Designing a minibinder against YhbY

How can a small protein grip a surface that is rich in positive charge yet broken up by histidines and exposed hydrophobic side chains? That is the problem this site poses on the ribosome assembly RNA-binding protein YhbY. Every structure and binding effect described here is computed, and none is measured.

Target sequence: MSLSQAQKKAFRSIGHHLDPVVTVSENGLSEGVIAELNRALSDHELVKVKLALPERDDRTAMLEELVAASGGELVQKIGKVALLYRHNPKGNPKLSNIKRFEEHHGRR

Starting binder, 81 residues: SREEDEREFTEDLEYLTGLVEEVRREMEAREEPTEAERAHSRKRLRYAFEAVQWILHDHKISEESKRKGEELLRRIRRLLQ

Here is the predicted structure of the unmutated complex.
Amino acid sequence: MSLSQAQKKAFRSIGHHLDPVVTVSENGLSEGVIAELNRALSDHELVKVKLALPERDDRTAMLEELVAASGGELVQKIGKVALLYRHNPKGNPKLSNIKRFEEHHGRR
Amino acid sequence: SREEDEREFTEDLEYLTGLVEEVRREMEAREEPTEAERAHSRKRLRYAFEAVQWILHDHKISEESKRKGEELLRRIRRLLQ
């Protein structure tokens, strides 16, 4: 299921409130990092990752690997941070960054 | 290309300007913020500050675009005081 532009815009507004769940560095993309990202996506659906790589092209390449490994969809990339989304219909809505934010900010 | 860089920079700067303005409005609306609310607002502003620095570094942009980015940095710095 691909996100609409309106959904991406709403998710970006949620995303700036989030802390990164993982940081990827020059040491690369380990199985541990992939496992943590998958757990975070399953729990929270919308997650922020930090790409601690000095070169823009390296960050772009790493992000492509993260998307491929996680099955997530890229919502936003600005500098060294990116937002990824993966819907989990079997997840706990109290853990979802989408559902929690809508419950607390949807009326404001 | 420089055209792509200008477009990406402008889009990112518009987003970050909106974020900073949102935080500013939230801070202005609170009469007695809790310690947690203050810390959260400052964290969001620090993120925006770093992000403006990153896009100023990553992109080949005009002097006008650089001035707009630097103006936002000054605005964020004032809000963090």

The target offers R12, H16, H17, R56 and R59 on helices, Q76, I78 and V81 on strands, and D19, G79 and K80 in loops. Each round edits the current lead, the best design so far. Edits are always in the binder, and residues belong to the binder unless marked as the target's.

1. Problem: What happens to predicted binding if we go with D to Y at position 58? Solution: It gets much weaker, and the edit is dropped. D58, on helix 2, lies against target R56 and forms a salt bridge with target R59. The variant cannot be placed reliably on the target, plausibly because tyrosine removes the negative charge that suits these arginines.

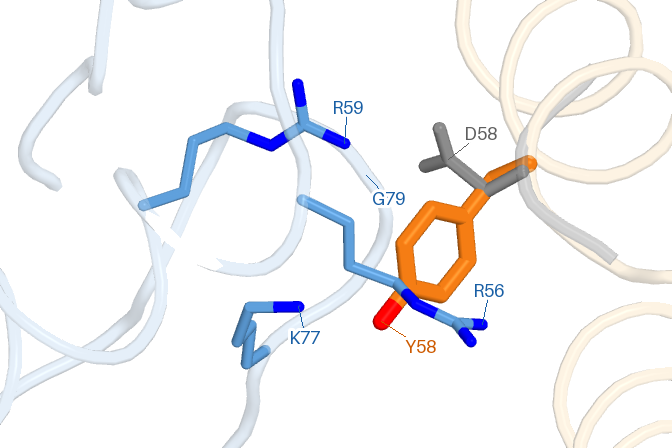
D to Y at position 58, overlaid on the earlier pose near target R56, R59, K77 and G79, with the old side chain gray, the new one orange and target residues blue. Only one of the repeated predictions is pictured each time, with dashes for its possible hydrogen bonds; a bond that most other predictions lack is treated as absent in the text.

2. Problem: Which direction does predicted affinity move with L to R at position 16? Solution: Sharply downward, so leucine stays. L16, on helix 1, only grazes target I78. With arginine there is no dependable model of the complex, but a long, positive side chain probably fits poorly beside a hydrophobic residue on an already basic surface.

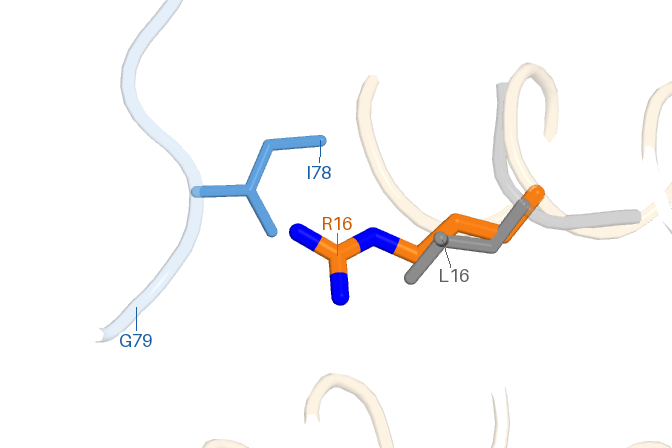
L to R at position 16, overlaid on the earlier pose near target I78 and G79.

3. Problem: Does the variant with L to S at position 19 and Y to F at position 47 enhance predicted binding? Solution: No, it reduces it, and neither edit is kept. On helix 1, serine still meets target H16, as leucine did. On helix 2, Y47 rests against target H16 and V81, while phenylalanine keeps only V81. Thinner cover around the histidine may be the cost, though this round cannot apportion it.

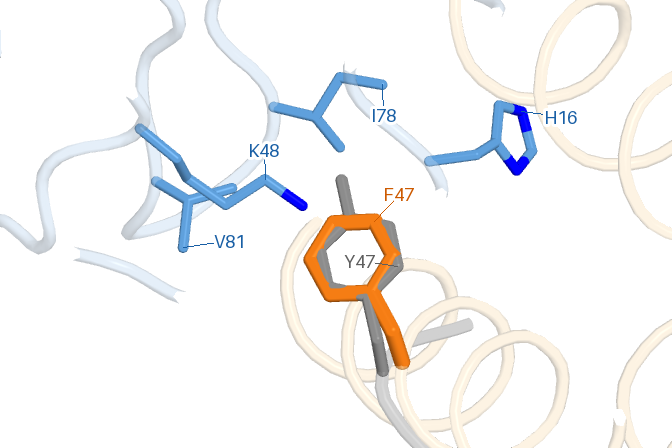
Y to F at position 47, with target H16, K48, I78 and V81.

4. Problem: Would swapping the current lead for the variant with H to Y at position 59 improve our hit? Solution: Yes, an improvement is predicted, and it becomes the current lead. H59, in the loop after helix 2, hydrogen-bonds to target R56, whereas tyrosine lies against that arginine. A broad aromatic ring is a good partner for arginine's flat, charged tip, which may outweigh the lost bond.

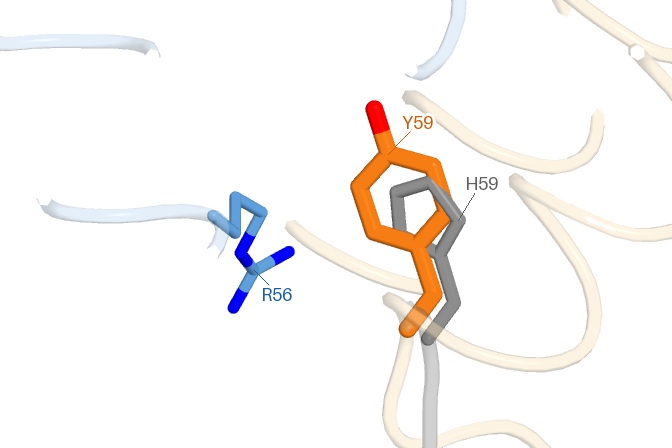
H to Y at position 59, with target R56.

5. Problem: Does H to N at position 40, together with R to H at position 44, leave predicted binding better or worse? Solution: Far worse, and both are discarded. On helix 2, H40 touches and hydrogen-bonds to target H17, while R44 spans target H16 and H17 and hydrogen-bonds to H16. N40 makes no lasting contact, and H44 merely rests on target H16. Together the shorter side chains appear to let go of target H17.

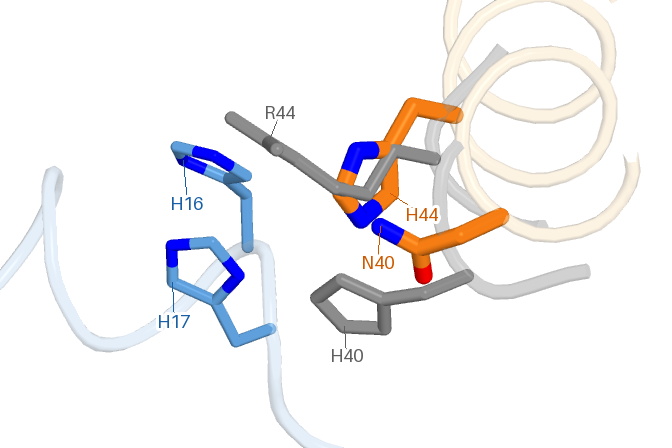
R to H at position 44 and H to N at position 40, with target H16 and H17.

6. Problem: Is predicted binding impaired by L to S at position 19 alone? Solution: Yes, it is impaired, so leucine remains. Serine still reaches target H16, but the interface shifts: Y47 and W54 leave target V81, while K43, Y47 and E50 gain contacts with target D19, P20 and K50, respectively. Leucine's shape probably seats the binder better. This edit could also account for the setback in round 3.

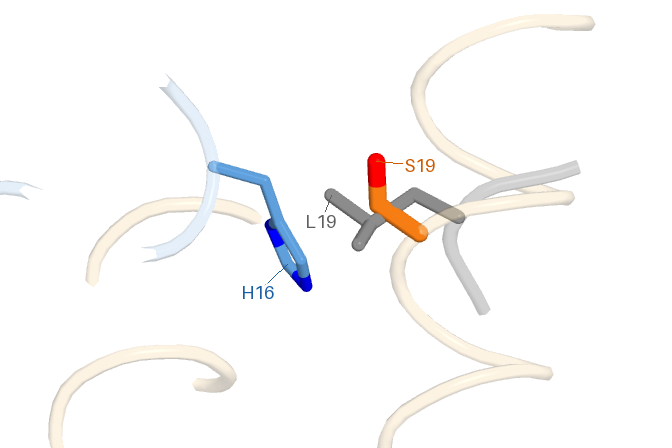
L to S at position 19, with target H16.

7. Problem: What happens to modelled binding with D to N at position 5 and I to R at position 55? Solution: It weakens greatly, and the current lead stands. D5, on helix 1, forms a salt bridge with target R56, and I55, on helix 2, brushes target I78 and G79. The variant finds no convincing binding position. Both edits make the binder more positive against a basic site, and either could be responsible.

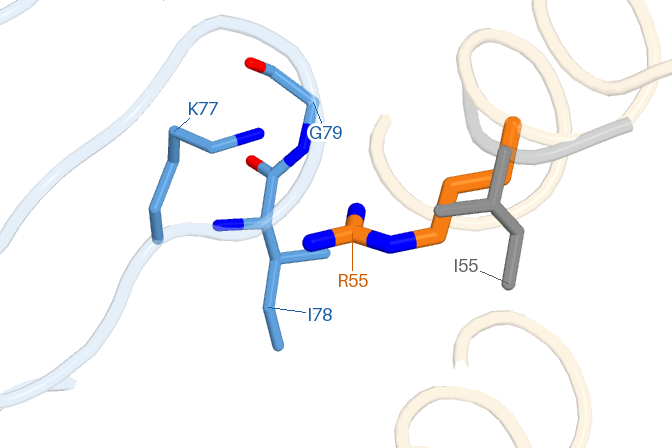
I to R at position 55, overlaid on the earlier pose near target K77, I78 and G79.

8. Problem: Which way does computed affinity move with A to W at position 51 and Y to Q at position 59? Solution: Steeply downward, so neither is retained. A51, on helix 2, just reaches target I78, and Y59 leans on target R56. The variant's placement is too uncertain to read contacts from. Tryptophan may crowd the target's strand, and glutamine gives up the ring beside the arginine, but their effects cannot be separated.

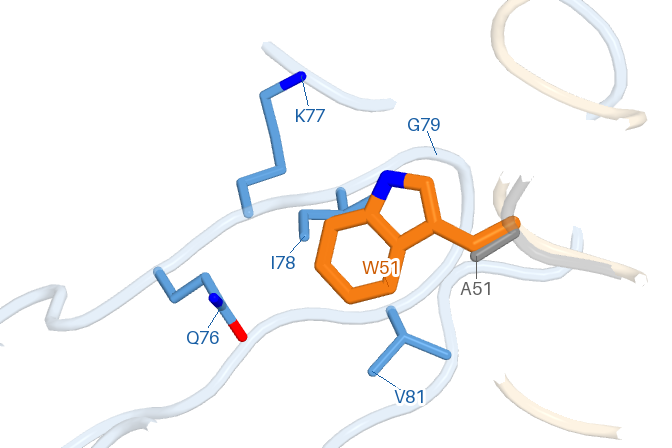
A to W at position 51, overlaid on the earlier pose near target Q76, K77, I78, G79 and V81.

9. Problem: Do H to K at position 40 and A to Q at position 51 enhance predicted binding? Solution: No, they reduce it and are set aside. Lysine loses histidine's hydrogen bond to target H17 and hardly meets that residue. Glutamine does more than alanine, contacting target I78 and V81 and hydrogen-bonding to the backbone of target K80, while W54 loses target G79 and V81. The added contacts seemingly fail to repay the losses.

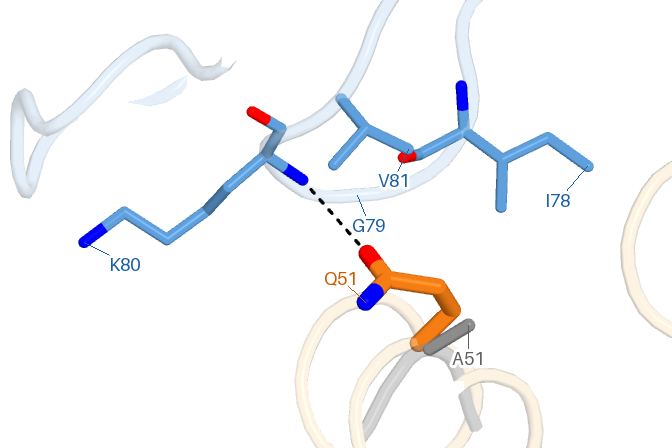
A to Q at position 51, with target I78, G79, K80 and V81.

10. Problem: Would adopting D to H at position 12 and H to D at position 40 improve our hit? Solution: Yes, a gain is predicted, and both enter the current lead. H12, on helix 1, rests against target I78 as aspartate did, and D40 preserves the hydrogen bond to target H17. K43 gains a bond to the backbone of target H17, while R44 loses its bond to target H16. Histidine may be the better neighbor for isoleucine, and aspartate is a good hydrogen-bond acceptor, but neither edit can take the credit alone.

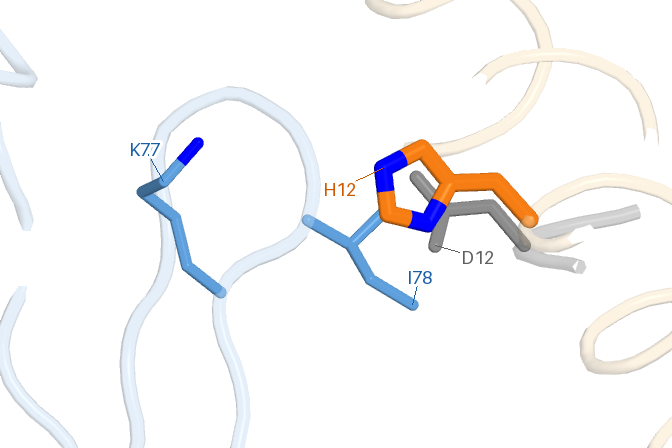
D to H at position 12, with target K77 and I78.

11. Problem: Is predicted binding better or worse with Y to F at position 15 and I to M at position 55? Solution: Neither; it looks about equal, and the current lead is unchanged. On helix 1, phenylalanine keeps tyrosine's contacts with target R12, Q76 and I78 but loses the hydrogen bond to the backbone of target R12. Methionine meets target I78 more fully than isoleucine did. Elsewhere, W54 leaves target K50 and V81, and D58 loses its backbone bond to target R56. Gains and losses may cancel.

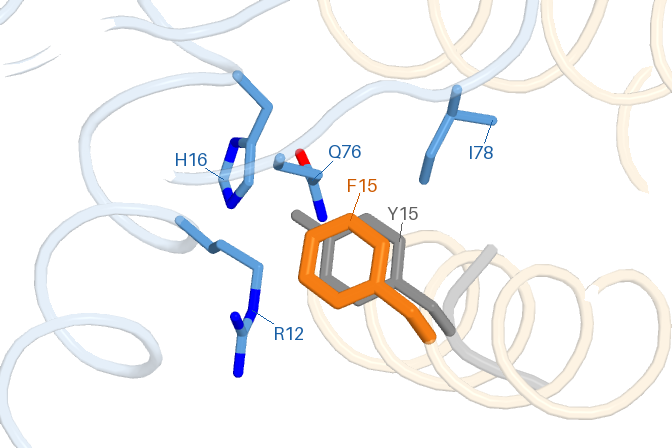
Y to F at position 15, with target R12, H16, Q76 and I78.

12. Problem: Is modelled binding impaired by D to S at position 58? Solution: Yes, severely, so aspartate stays. Serine keeps the backbone hydrogen bond to target R56 but gives up close contact with it and the salt bridge to target R59. W54 also slips off target K50 and V81. Since a small replacement fares badly, as the large one did in round 1, the missing charge is the likely cause.

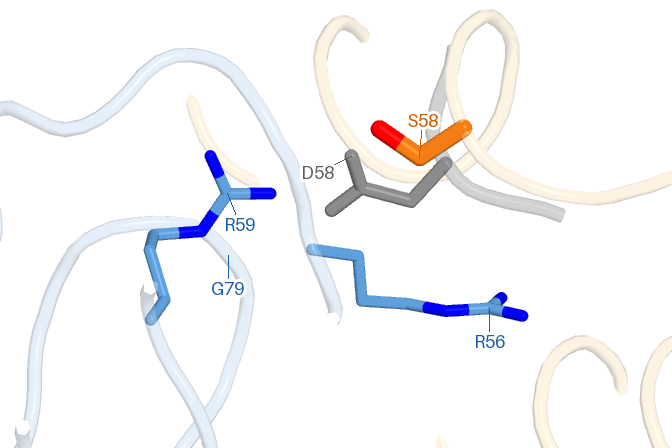
D to S at position 58, with target R56, R59 and G79.

13. Problem: What happens to predicted binding if we go with E to Q at position 22? Solution: Nothing really; it is roughly unchanged, and the edit is not taken up. Both side chains only skim target H16 from helix 1, so charge at this edge of the interface seems to matter little.

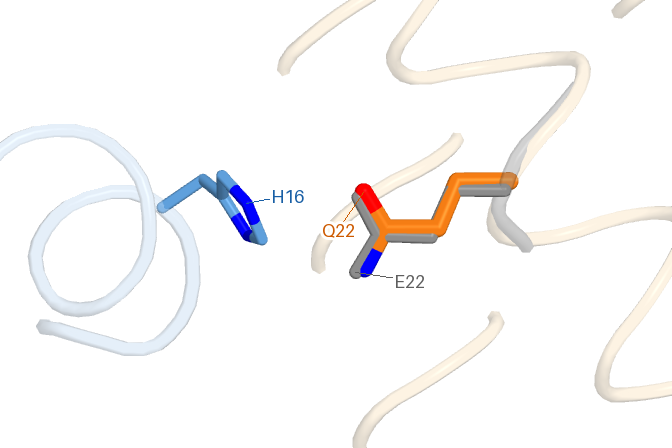
E to Q at position 22, with target H16.

14. Problem: Which direction does expected affinity take with D to L at position 40? Solution: Far downward, and D40 is kept. Leucine touches target H17 but cannot replace aspartate's hydrogen bond. R44 loses target H17 and W54 loses target K50, although Y15 gains a bond to target H16. Target H17 appears to need a hydrogen-bonding partner here.

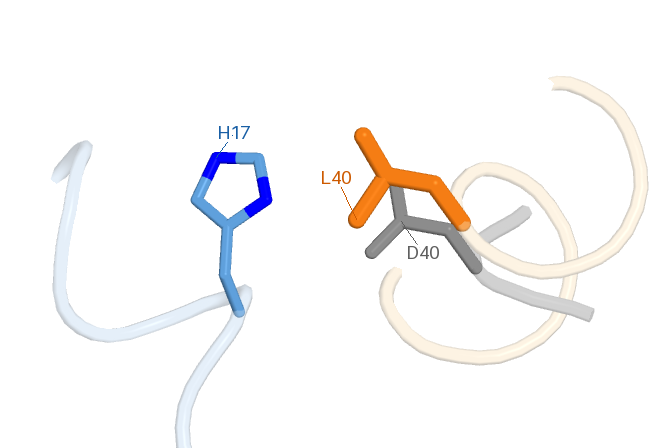
D to L at position 40, with target H17.

15. Problem: Does R to K at position 44 enhance computed binding? Solution: No, it reduces it, so arginine remains. R44 lies across target H16 and H17, whereas lysine reaches only H16. Y15 newly touches and hydrogen-bonds to target H16 without making up the difference. Because the charge is preserved, arginine's reach and flat tip are probably what count.

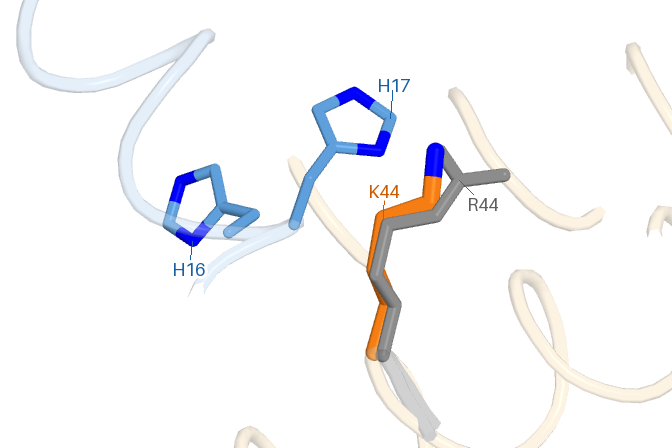
R to K at position 44, with target H16 and H17.

16. Problem: Would switching to L to I at position 19 and E to D at position 22 improve our hit? Solution: No, a setback is predicted, and both are dropped. Isoleucine still meets target H16, the shorter D22 loses glutamate's faint touch on it, and K43 gains close contact with target D19. These small changes do not clearly explain the result, though isoleucine's branching may fit less well than leucine's.

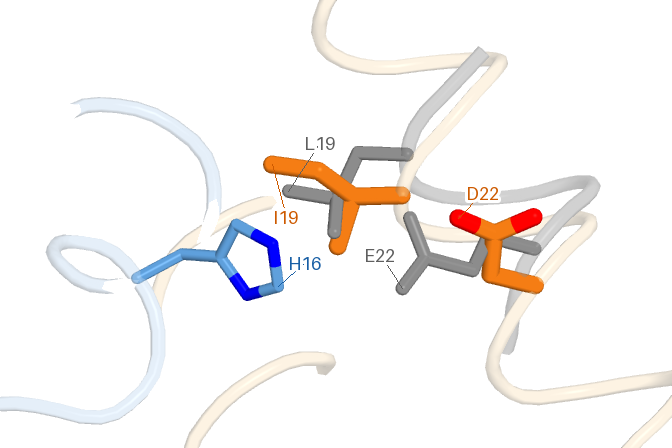
L to I at position 19 and E to D at position 22, with target H16.

17. Problem: Do K to Q at position 43 and R to K at position 44 leave predicted binding better or worse? Solution: Much worse, and the current lead holds. K43, on helix 2, bonds to the backbone of target H17 and forms a salt bridge with target D19; glutamine does neither. K44 again misses target H17. H12 loses target I78 and W54 loses target K50, while Y15 gains a bond to target H16. The drop exceeds that of round 15, suggesting that K43 matters in its own right.

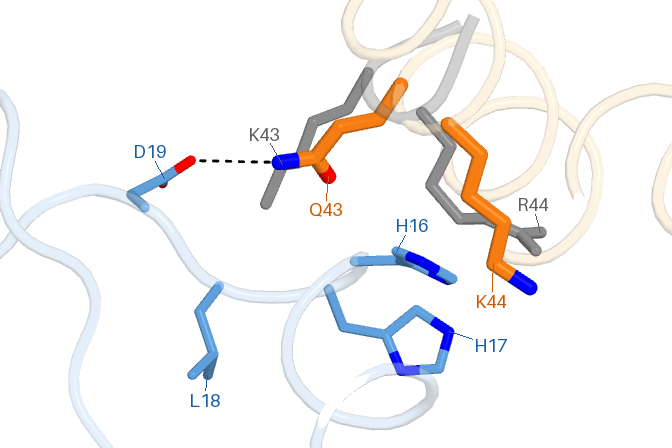
K to Q at position 43 and R to K at position 44, with target H16, H17, L18 and D19.

18. Problem: Is predicted binding impaired by W to D at position 54? Solution: Not at all; it is enhanced, and the edit joins the current lead. W54, on helix 2, spreads over target K50, G79, K80 and V81. Aspartate keeps G79 and K80 and adds a hydrogen bond to the K80 backbone. Y15 gains contact and a hydrogen bond with target H16, while D58 loses its backbone bond to target R56. A small acid probably suits this lysine-flanked loop better than a bulky ring.

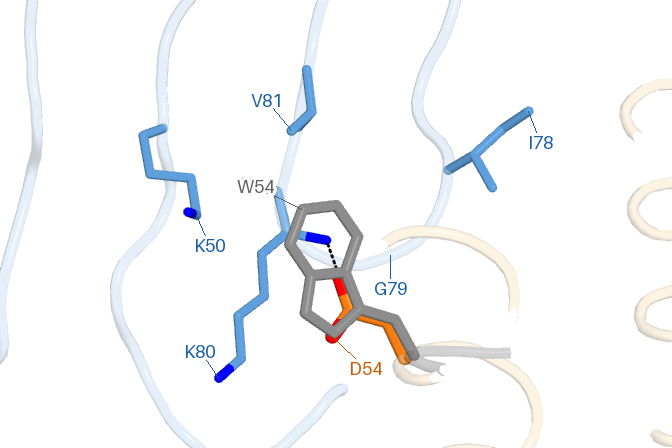
W to D at position 54, with target K50, I78, G79, K80 and V81.

The best design overall is the one from round 18, carrying D to H at position 12, H to D at position 40, W to D at position 54 and H to Y at position 59. It is predicted to bind far better than the start, and its interface is modelled with confidence.

Final sequence: SREEDEREFTEHLEYLTGLVEEVRREMEAREEPTEAERADSRKRLRYAFEAVQDILHDYKISEESKRKGEELLRRIRRLLQ

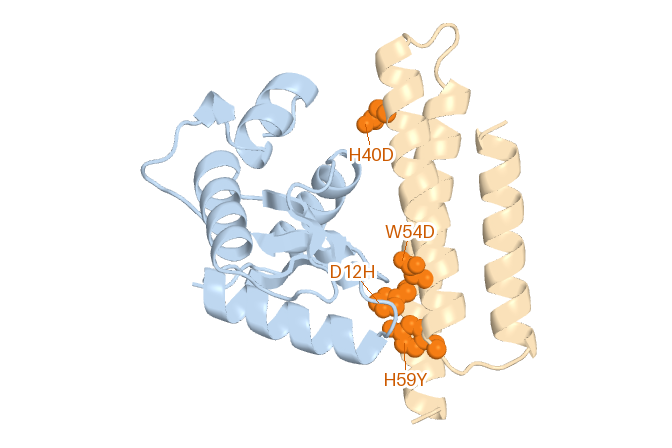
The whole final complex, with the target pale blue, the binder pale orange and side chains that differ from the start as orange spheres.

What does this target want from a binder? At its basic patch, the predictions favor acids: D58 for target R59 and D54 at the target's G79 and K80 loop, with aromatic Y59 against target R56. D5 also pairs with that arginine, though its contribution is never isolated. Around target H16, H17 and D19, they favor a hydrogen-bonding residue such as aspartate at position 40, lysine at 43, arginine at 44 and leucine at 19. H12, Y15 and L16 cover target I78, and Y47 spans target H16 and V81.

The predictions argue against removing the charge at position 58, placing arginine at 16 or leucine at 40, and shortening the side chains at 19 or 44. Variants with larger residues at 51 or arginine at 55 also fare poorly, but only alongside other edits. Throughout, matching the local charge and hydrogen bonding appears to count for more than simply touching more of the target.